# Fitting an antibody Fv to the helical surface of a DUF222 protein

The surface this binder covers is helical, with acidic and basic side chains set among small and hydrophobic ones. It belongs to a DUF222 domain-containing protein from Hyphomicrobiales, and the binder is an antibody Fv.

Target sequence: MTDTPTAWPTMDLERVALTTEGLAERLTEPELRAQVFSLAAVIRHIGREQIAAKERLQRRTALAEALAAGEEAGIISAARSLATLDREAVLPVDWGKVTGG

Starting design: VH: EVQLQESGPSLVKPSQTLSLTCSVTGDSYIRNFWSWIRKFPGNKLEYMGYILKLGLTYYHPSLKSRISITRDTSKNQHYLQLSSVTTEDTATYYCANYRLDYWGEGTLVTVSA VL: DIVLTQSPATLSVTPGDSVSLSCRASQSVSESLHWYQQKSHESPRLLIKYISRLESGIPSRFSGSGSGTDFTLSINSVETEDFGMYFCQQDYYATITFGGGTKLEIK

The predicted pose of the binder on its target:
């Protein structure tokens, strides 16, 4: 059985975020507490993006394998699975909303 | 203390875009990040997505093709748009903060011809 | 997607009873399992984060336990204000999901 490195990076970021949230909950100064919670939220988001990227790669790999096998039903299934993720691609950041304006 | 309130139309026709506003009062708008959740008839909750600083978003995969969450920090508001609605989008829609410890009162949106 | 299965779907009890509500994850969610209460005509209310961390203002009769895939919300001596819906929620994976809920109702 081969090592699965993608599980390792995901777990590390979750643990970092949990630790960061734990530190933030012990802070009493409101601005610092909010900044540390914001850091934890960004770390969790990055971890979530890594999981989504891994899932996209897995579906791309499944499609490639189905194409190599030449089985129409498998190709259609894998293509639909990947198209669902690609159609759901994250919309560009709305910098006008974030920067205020 | 943070308070949230949803607003928008309570009736939307199929194929239209559902648009809701969450207005936030209290001292924590800029320190928080925001979520949308909905509750279907039959008590099923679905986490729809969130928006962080700089516009970083997460959307539930089943909604990614139809959902947009945006914010206007100068108005202390964030917005949900859900396009191409069907009757299966009838639900009570809640805004909440990212941590989900502050929730709005919810607003029922009915999708009906 | 990670499925969170809550049981029982409905639990009928008399005030004063102690109860346990189950949430089972289709795969490990580590410690990222949270509990919410929703009373009739109210918004959901966060009770517990990270399995057992009781939120501020939540009565001590509520507690959480479990690990990995099997989690329990316990209410020691149910009070009349405790009736309503209870949901578990995980955010360990990319997709954030809720359980189907348990209705706690008066017998």
């Amino acid at each position: 059985m081969t090592d699965t490195p993608t599980a390792w990076p995901t777990m590390d970021l979750e643990r970092v975020a949990l630790t960061t949230e734990g530190l933030a909950e012990r802070l009493t100064e409101p601005e610092l507490r909010a900044q540390v919670f914001s850091l934890a939220a960004v770390i969790r988001h990055i971890g979530r993006e890594q999981i989504a990227a891994k899932e996209r790669l897995q579906r791309r790999t499944a499609l490639a394998e189905a194409l190599a096998a030449g089985e129409e039903a498998g190709i259609i299934s894998a293509a639909r699975s990947l198209a669902t993720l690609d159609r759901e691609a994250v919309l560009p950041v709305d910098w006008g909303k974030v920067t205020g304006g | 203390e943070v308070q949230l309130q949803e607003s928008g139309p309570s009736l939307v026709k199929p194929s239209q875009t559902l648009s809701l506003t969450c207005s936030v009062t209290g001292d924590s708008y800029i320190r928080n990040f925001w979520s949308w959740i909905r509750k279907f008839p039959g008590n099923k909750l679905e986490y729809m997505g969130y928006i962080l600083k700089l516009g970083l978003t997460y959307y539930h995969p089943s909604l990614k093709s139809r959902i947009s969450i945006t914010r206007d920090t100068s108005k202390n508001q964030h917005y949900l748009q859900l396009s191409s609605v069907t009757t299966e989008d009838t639900a009570t829609y809640y805004c909440a903060n990212y941590r989900l410890d502050y929730w709005g009162e919810g607003t029922l949106v009915t999708v009906s011809a | 997607d990670i499925v969170l299965t809550q049981s029982p779907a409905t639990l009928s009890v008399t005030p004063g009873d102690s109860v346990s509500l189950s949430c089972r994850a289709s795969q490990s969610v580590s410690e990222s399992l949270h509990w919410y209460q929703q009373k009739s005509h109210e918004s959901p209310r966060l009770l517990i984060k990270y399995i057992s961390r009781l939120e501020s203002g939540i009565p001590s009769r509520f507690s959480g336990s479990g690990s990995g895939t099997d989690f329990t919300l316990s209410i020691n001596s149910v009070e009349t204000e405790d009736f309503g819906m209870y949901f578990c929620q995980q955010d360990y994976y990319a997709t954030i999901t809720f359980g189907g809920g348990t209705k706690l109702e008066i017998k």

Nothing here is measured in a lab: every structure and every effect is a computed prediction.

Binder residues always carry VH or VL, and all others are the target's. Numbering runs sequentially along each chain and follows no antibody scheme. Each mutant is made from, and compared with, the incumbent, meaning the best design so far.

## CDR-L3

Q: If VL Y92H+A94S is made, would you expect a stronger or weaker binder?

A: Far stronger, by prediction, and this mutant becomes the incumbent. The starting design has no reliable placement on the target. Now VL His92 lies against Glu14 and hydrogen-bonds to it, while VL Ser94 touches Ile51 and Ala52 and hydrogen-bonds to Glu55. Donors facing carboxylates plausibly anchor the loop, but neither substitution can take the credit alone.

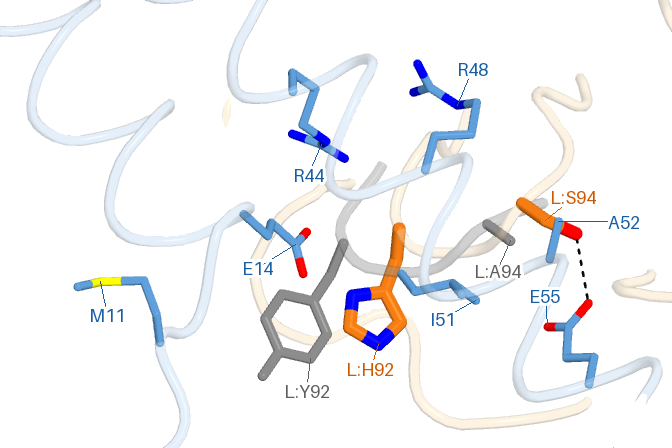
VL Y92H+A94S near Glu14, Ile51, Ala52 and Glu55, with old side chains gray, new ones orange and target residues blue. Throughout, dashed lines are the polar contacts of just the one model drawn; the text goes by what most predictions agree on, which may be fewer bonds.

## The VH loops

Q: Is VH L52V likely to gain or lose affinity?

A: It is predicted to lose affinity. In CDR-H2, VH Leu52 rests on Ala41, Val42 and His45, whereas valine keeps no lasting contact, probably because it is too short. The pose shifts, bringing VH Tyr29 onto Ala34 and Phe37 but breaking the VH Arg31 salt bridge to Glu31 and the VL Tyr50 hydrogen bond to Glu21.

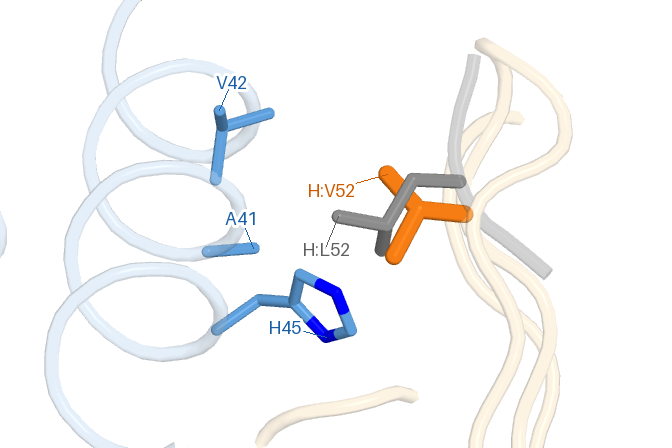
VH L52V beside Ala41, Val42 and His45.

Q: Is VH R99M predicted to be harmful or helpful?

A: Harmful, apparently. VH Arg99, in CDR-H3, forms salt bridges with Glu21 and Glu25 and leans on Phe37. Methionine only touches Glu21, and VH Arg31 also loses its grip on Glu31 and Ala34. A neutral chain seems a poor replacement for arginine beside these acids.

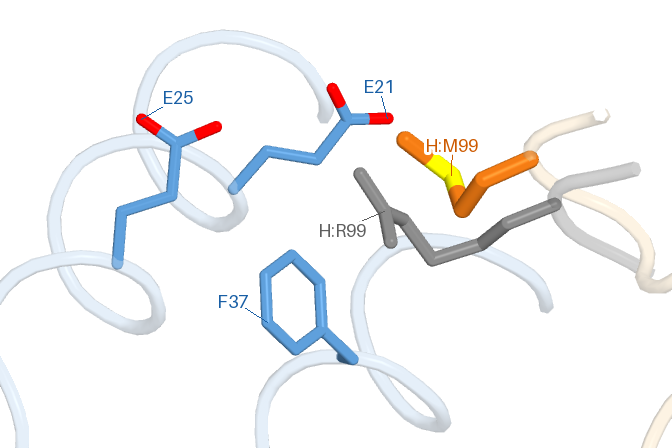
VH R99M with Glu21, Glu25 and Phe37.

Q: What is the predicted binding outcome of VH F33E?

A: An improvement, and it is carried forward. In CDR-H1, VH Phe33 sits against Ser38 and Ala41. Glutamate gives up Ala41 but hydrogen-bonds to Ser38, whose hydroxyl may prefer a polar partner. Other changes could contribute: VH Tyr29 gains Pro30 and Glu31, and VL His92 gains a backbone hydrogen bond with Arg44. The gain comes despite lost salt bridges from VH Arg31 to Glu31 and VH Arg99 to Glu21.

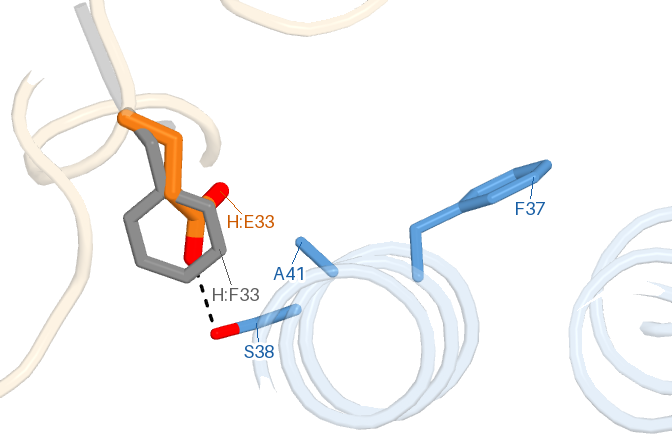
VH F33E near Phe37, Ser38 and Ala41.

Q: Which label fits the prediction for VH Y29V: beneficial, detrimental or neutral?

A: Neutral, so the incumbent stays. VH Tyr29, also in CDR-H1, covers Pro30, Glu31 and Ala34, while valine merely grazes Pro30 and Ala34. The ring may add little, or a new salt bridge from VL Asp91 to Arg44 may offset its loss.

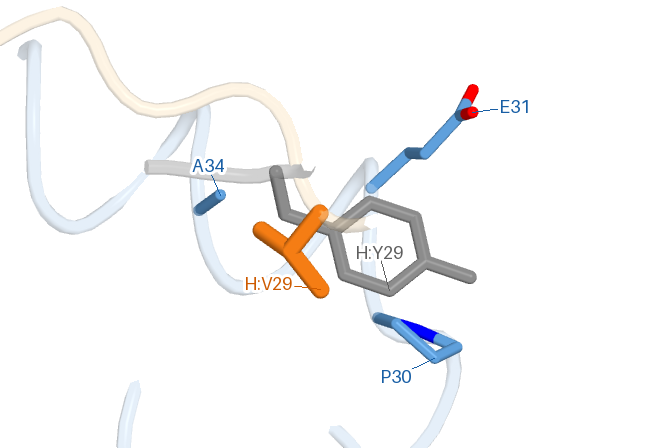
VH Y29V beside Pro30, Glu31 and Ala34.

## CDR-L2 and the adjoining framework

Q: Does VL Y50T sacrifice predicted binding strength?

A: No, modelled strength is preserved, though the substitution is not kept. VL Tyr50 contacts Leu18 and hydrogen-bonds to Glu21, and threonine only brushes Leu18. The tyrosine's contacts therefore look dispensable.

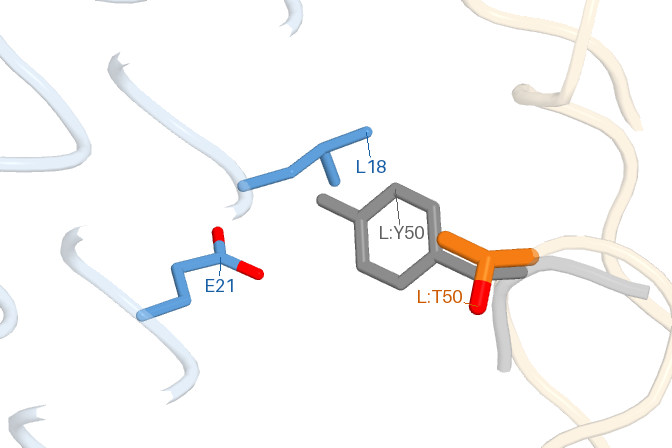
VL Y50T with Leu18 and Glu21.

Q: If VL Y50E is made, would you expect a stronger or weaker binder?

A: Far weaker, by prediction, with no dependable pose. Losing the tyrosine's contacts with Leu18 and Glu21 is unlikely to be the cause, since threonine is tolerated. Repulsion between the new carboxylate and Glu21 is the better inference.

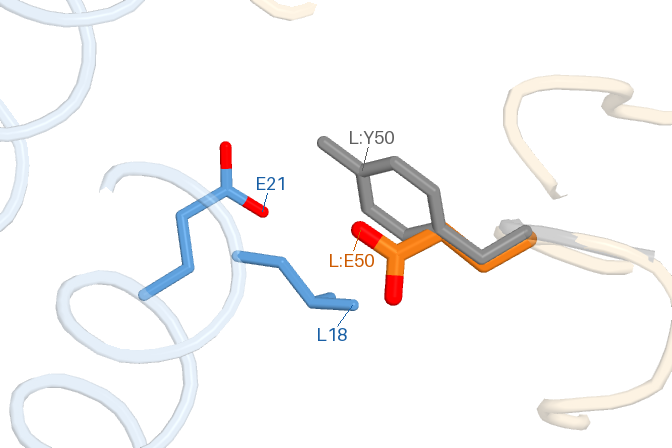
VL Y50E laid onto the earlier design's pose, near Leu18 and Glu21.

Q: Is VL K49R likely to gain or lose affinity?

A: Likely neither; predicted affinity holds and the incumbent stays. Neither lysine nor arginine touches the target consistently from this framework position, and the positive charge is conserved. VH Arg99 regains its salt bridge with Glu21, without evident benefit.

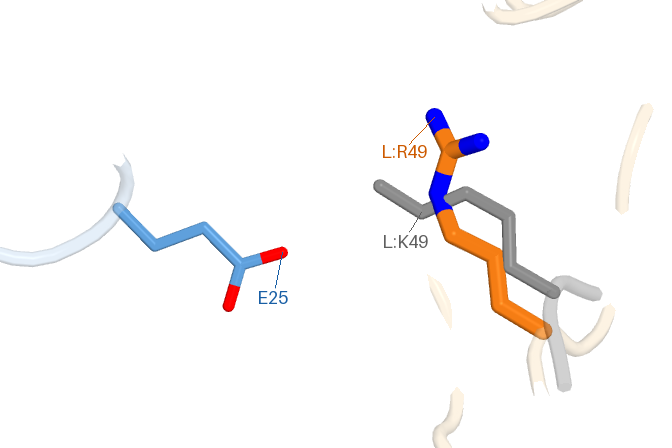
VL K49R shown with Glu25.

## CDR-H2 and CDR-L3 along the target's middle helices

Q: Is VH L52I + VL D91N predicted to be harmful or helpful?

A: Neither, apparently, and the pair is not kept. VH Ile52 retains leucine's contacts with Ala41 and His45 and adds Val42, suggesting it has the reach that valine lacks. VL Asp91 makes backbone hydrogen bonds with Arg44 and Arg48. Asparagine keeps the one with Arg44 and still hydrogen-bonds to Arg48, so the charge may be optional.

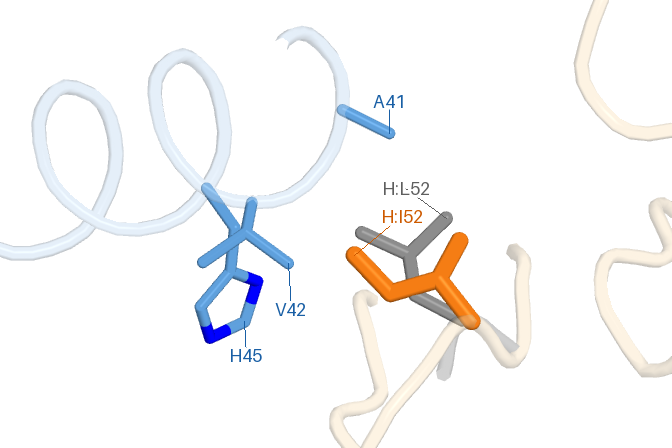
VH L52I beside Ala41, Val42 and His45.

Q: What is the predicted binding outcome of VH L56Y?

A: No meaningful shift, so leucine stays. Leucine and tyrosine alike lie against Val42 and His45. This CDR-H2 position seems to have room for a ring without rewarding it.

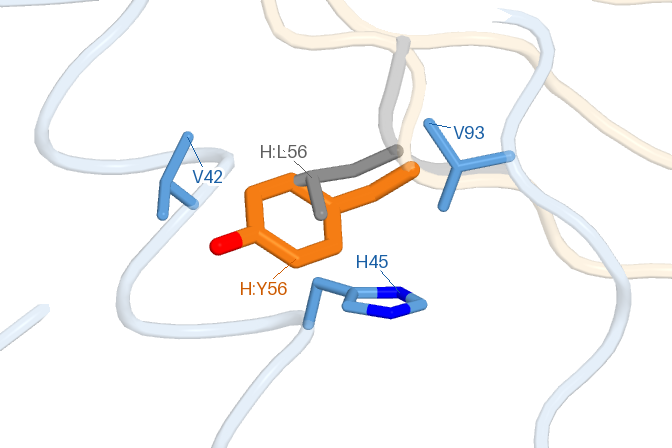
VH L56Y near Val42, His45 and Val93.

Q: Which label fits the prediction for VL I96L: beneficial, detrimental or neutral?

A: Neutral, and the incumbent stands. Either isomer presses against Arg48, as one might expect from their similar size and chemistry. Nearby contacts trade off: VH Tyr98 gains a hydrogen bond to Arg48 while VH Tyr58 loses its contact there.

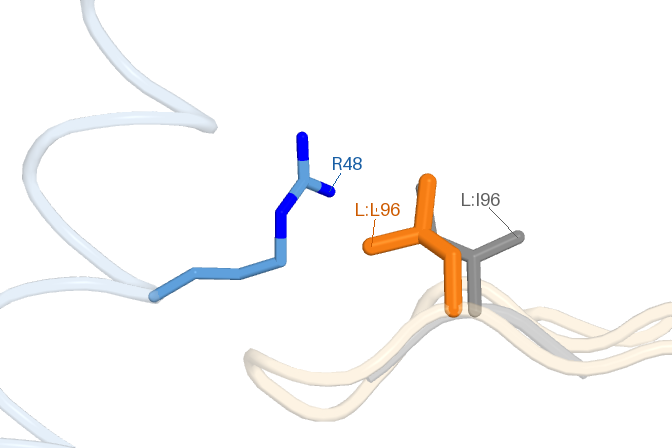
VL I96L next to Arg48.

Q: Does VL S94R sacrifice predicted binding strength?

A: No, computed strength is about the same, and serine stays. In the incumbent, VL Ser94 touches Ala52. Arginine keeps that contact, reaches Leu85 and forms a salt bridge with Glu55, but it also approaches Arg59. Attraction and repulsion may cancel.

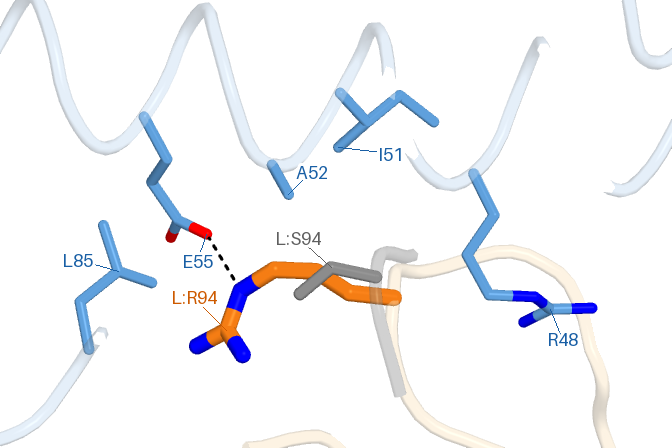
VL S94R with Ala52, Glu55 and Leu85.

## CDR-H3 and the surrounding positions

Q: If VH R99W is made, would you expect a stronger or weaker binder?

A: Far weaker, by prediction. The incumbent's VH Arg99 leans on Phe37, while the tryptophan mutant cannot be placed reliably. Like methionine, tryptophan removes a positive charge near Glu21 and Glu25, and its rigid bulk may add to the damage.

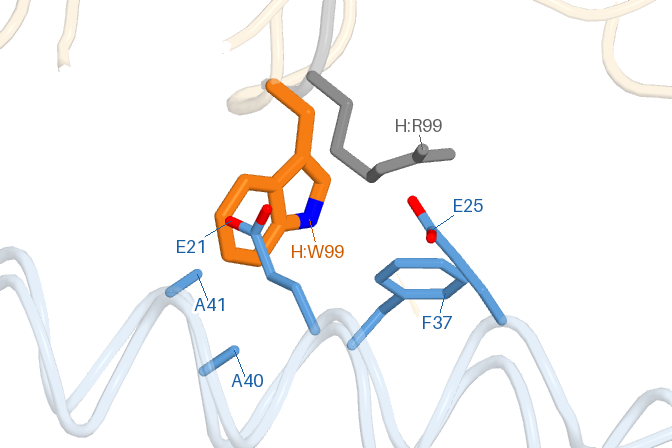
VH R99W laid onto the earlier design's pose, near Glu21, Glu25 and Phe37.

Q: Is VL K49D+S94L likely to gain or lose affinity?

A: It is predicted to lose a great deal. Beforehand, VL Lys49 has no persistent contact and VL Ser94 touches Ala52; afterwards, no trustworthy pose remains. Aspartate could repel Glu25, or leucine could sit badly beside Glu55, but the effects cannot be separated.

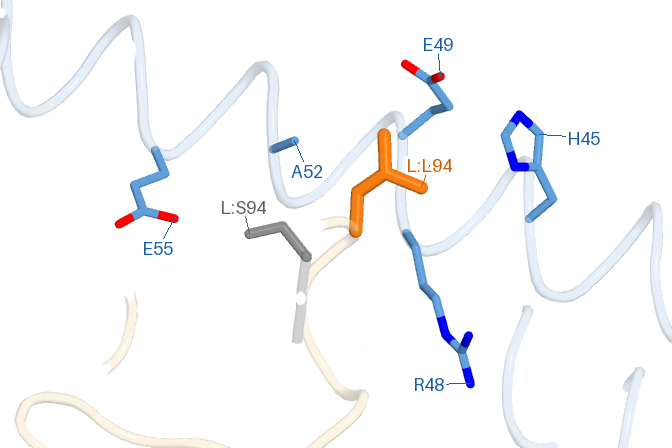
VL S94L near Arg48, Ala52 and Glu55.

Q: Is VH L52Y + VL S30L predicted to be harmful or helpful?

A: Very harmful, apparently. In the incumbent, VH Leu52 fits against Ala41 and His45, and VL Ser30 in CDR-L1 just skims Glu14. The mutant has no settled placement. Tyrosine may be too large for the site, though the VL leucine could also be responsible.

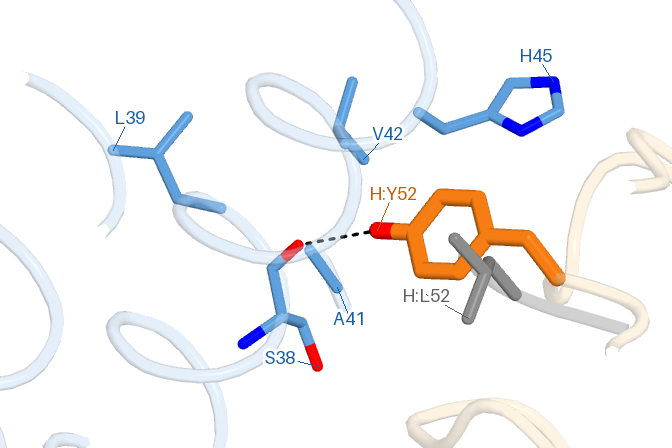
VH L52Y with Ser38, Ala41, Val42 and His45.

## Around target Glu14, Arg44, His45 and Arg48

Q: What is the predicted binding outcome of VL D91Q+I96E?

A: A reduction. The backbone hydrogen bonds of VL Asp91 with Arg44 and Arg48 give way to glancing contact from glutamine. VL Glu96 lies against Arg48 as isoleucine does and adds a salt bridge, but VH Tyr58 loses Arg48 and VL His92 loses its bond with Arg44. The new charge pair seems not to repay the disturbed network, although neither substitution is tested alone.

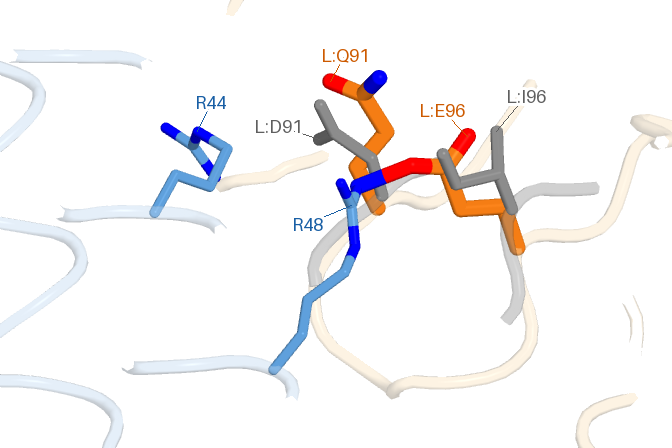
VL D91Q+I96E beside Arg44 and Arg48.

Q: Which label fits the prediction for VH L52P + VL S32A: beneficial, detrimental or neutral?

A: Strongly detrimental, leaving no credible pose. Proline replaces the leucine that covers Ala41 and His45 and may distort CDR-H2. Alanine removes the hydroxyl of VL Ser32, which hydrogen-bonds to Glu14 from CDR-L1. Either change, or both, could explain the loss.

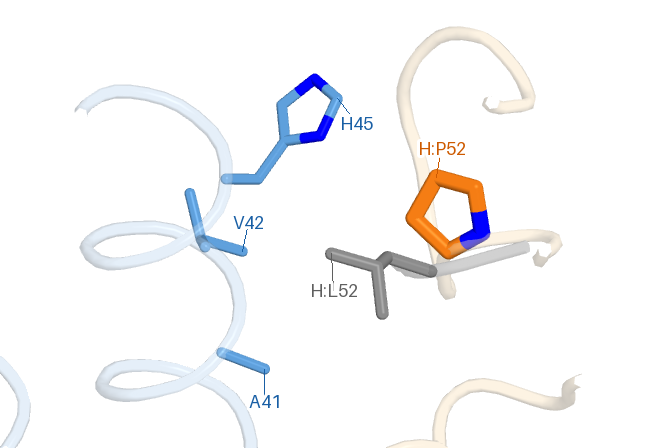
VH L52P laid onto the earlier design's pose, near Ala41, Val42 and His45.

Q: Does VL Y93G sacrifice predicted binding strength?

A: No, modelled strength improves, and this mutant becomes the incumbent. VL Tyr93 makes a backbone hydrogen bond with Arg48, whereas glycine makes backbone hydrogen bonds with Glu14 and Arg44. VL His92 loses its bond with Arg44, but VL Asp91 gains salt bridges with Arg44 and Arg48. Glycine's small size and flexibility may let CDR-L3 settle more favorably among these charges.

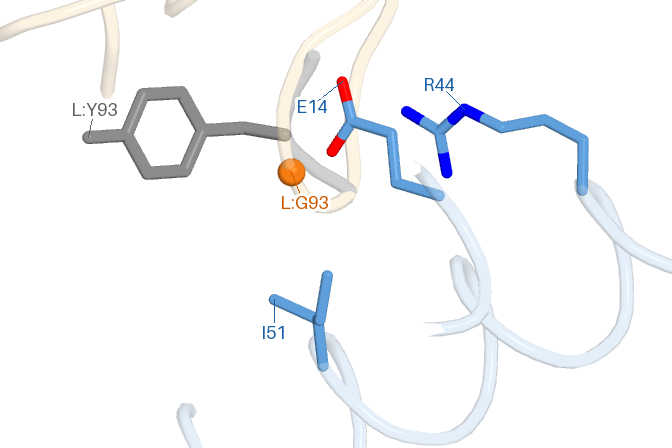
VL Y93G with the old binder laid onto the new pose, near Glu14, Arg44 and Ile51.

## The whole interface

The best design overall carries VH F33E and VL Y92H+Y93G+A94S. It is predicted to bind far better than the start, with moderate confidence in the modelled interface.

Final design: VH: EVQLQESGPSLVKPSQTLSLTCSVTGDSYIRNEWSWIRKFPGNKLEYMGYILKLGLTYYHPSLKSRISITRDTSKNQHYLQLSSVTTEDTATYYCANYRLDYWGEGTLVTVSA VL: DIVLTQSPATLSVTPGDSVSLSCRASQSVSESLHWYQQKSHESPRLLIKYISRLESGIPSRFSGSGSGTDFTLSINSVETEDFGMYFCQQDHGSTITFGGGTKLEIK

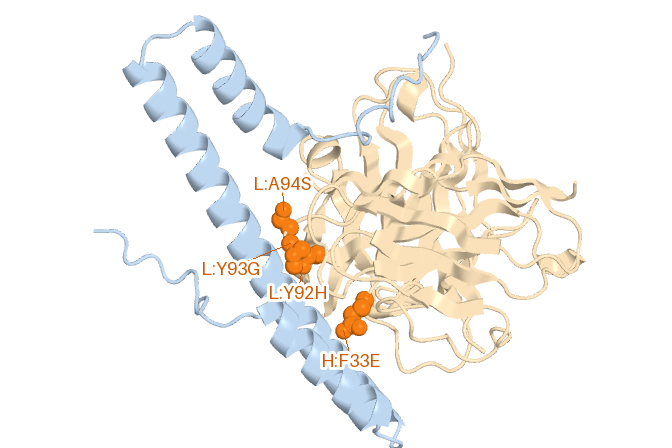
The final complex, with the target pale blue, the binder pale orange and side chains that differ from the start as orange spheres.

In CDR-L3, the predictions favor polar residues and a flexible backbone. VL His92 and VL Ser94, introduced together, meet Glu14 and Glu55. VL Gly93 bonds through its backbone, and VL Asp91 faces Arg44 and Arg48, where asparagine also appears acceptable.

On the VH side, they favor glutamate at VH 33 against Ser38, a leucine-sized aliphatic chain at VH 52 against Ala41 and His45, and arginine at VH 99 beside Glu21, Glu25 and Phe37. In the final model, VL Lys49 and VL Arg53 also pair with Glu25, VL Ser32 bonds to Glu14, and the untested VH Tyr50 bonds to His45 and Arg48. There is some latitude at VH 29, VH 56, VL 50, VL 94 and VL 96.

The predictions argue against an acid at VL 50, a hydrophobic replacement at VH 99 and shortening VH 52 to valine. On the less certain evidence of paired substitutions, they also disfavor tyrosine or proline at VH 52, aspartate at VL 49, and glutamine at VL 91 combined with glutamate at VL 96.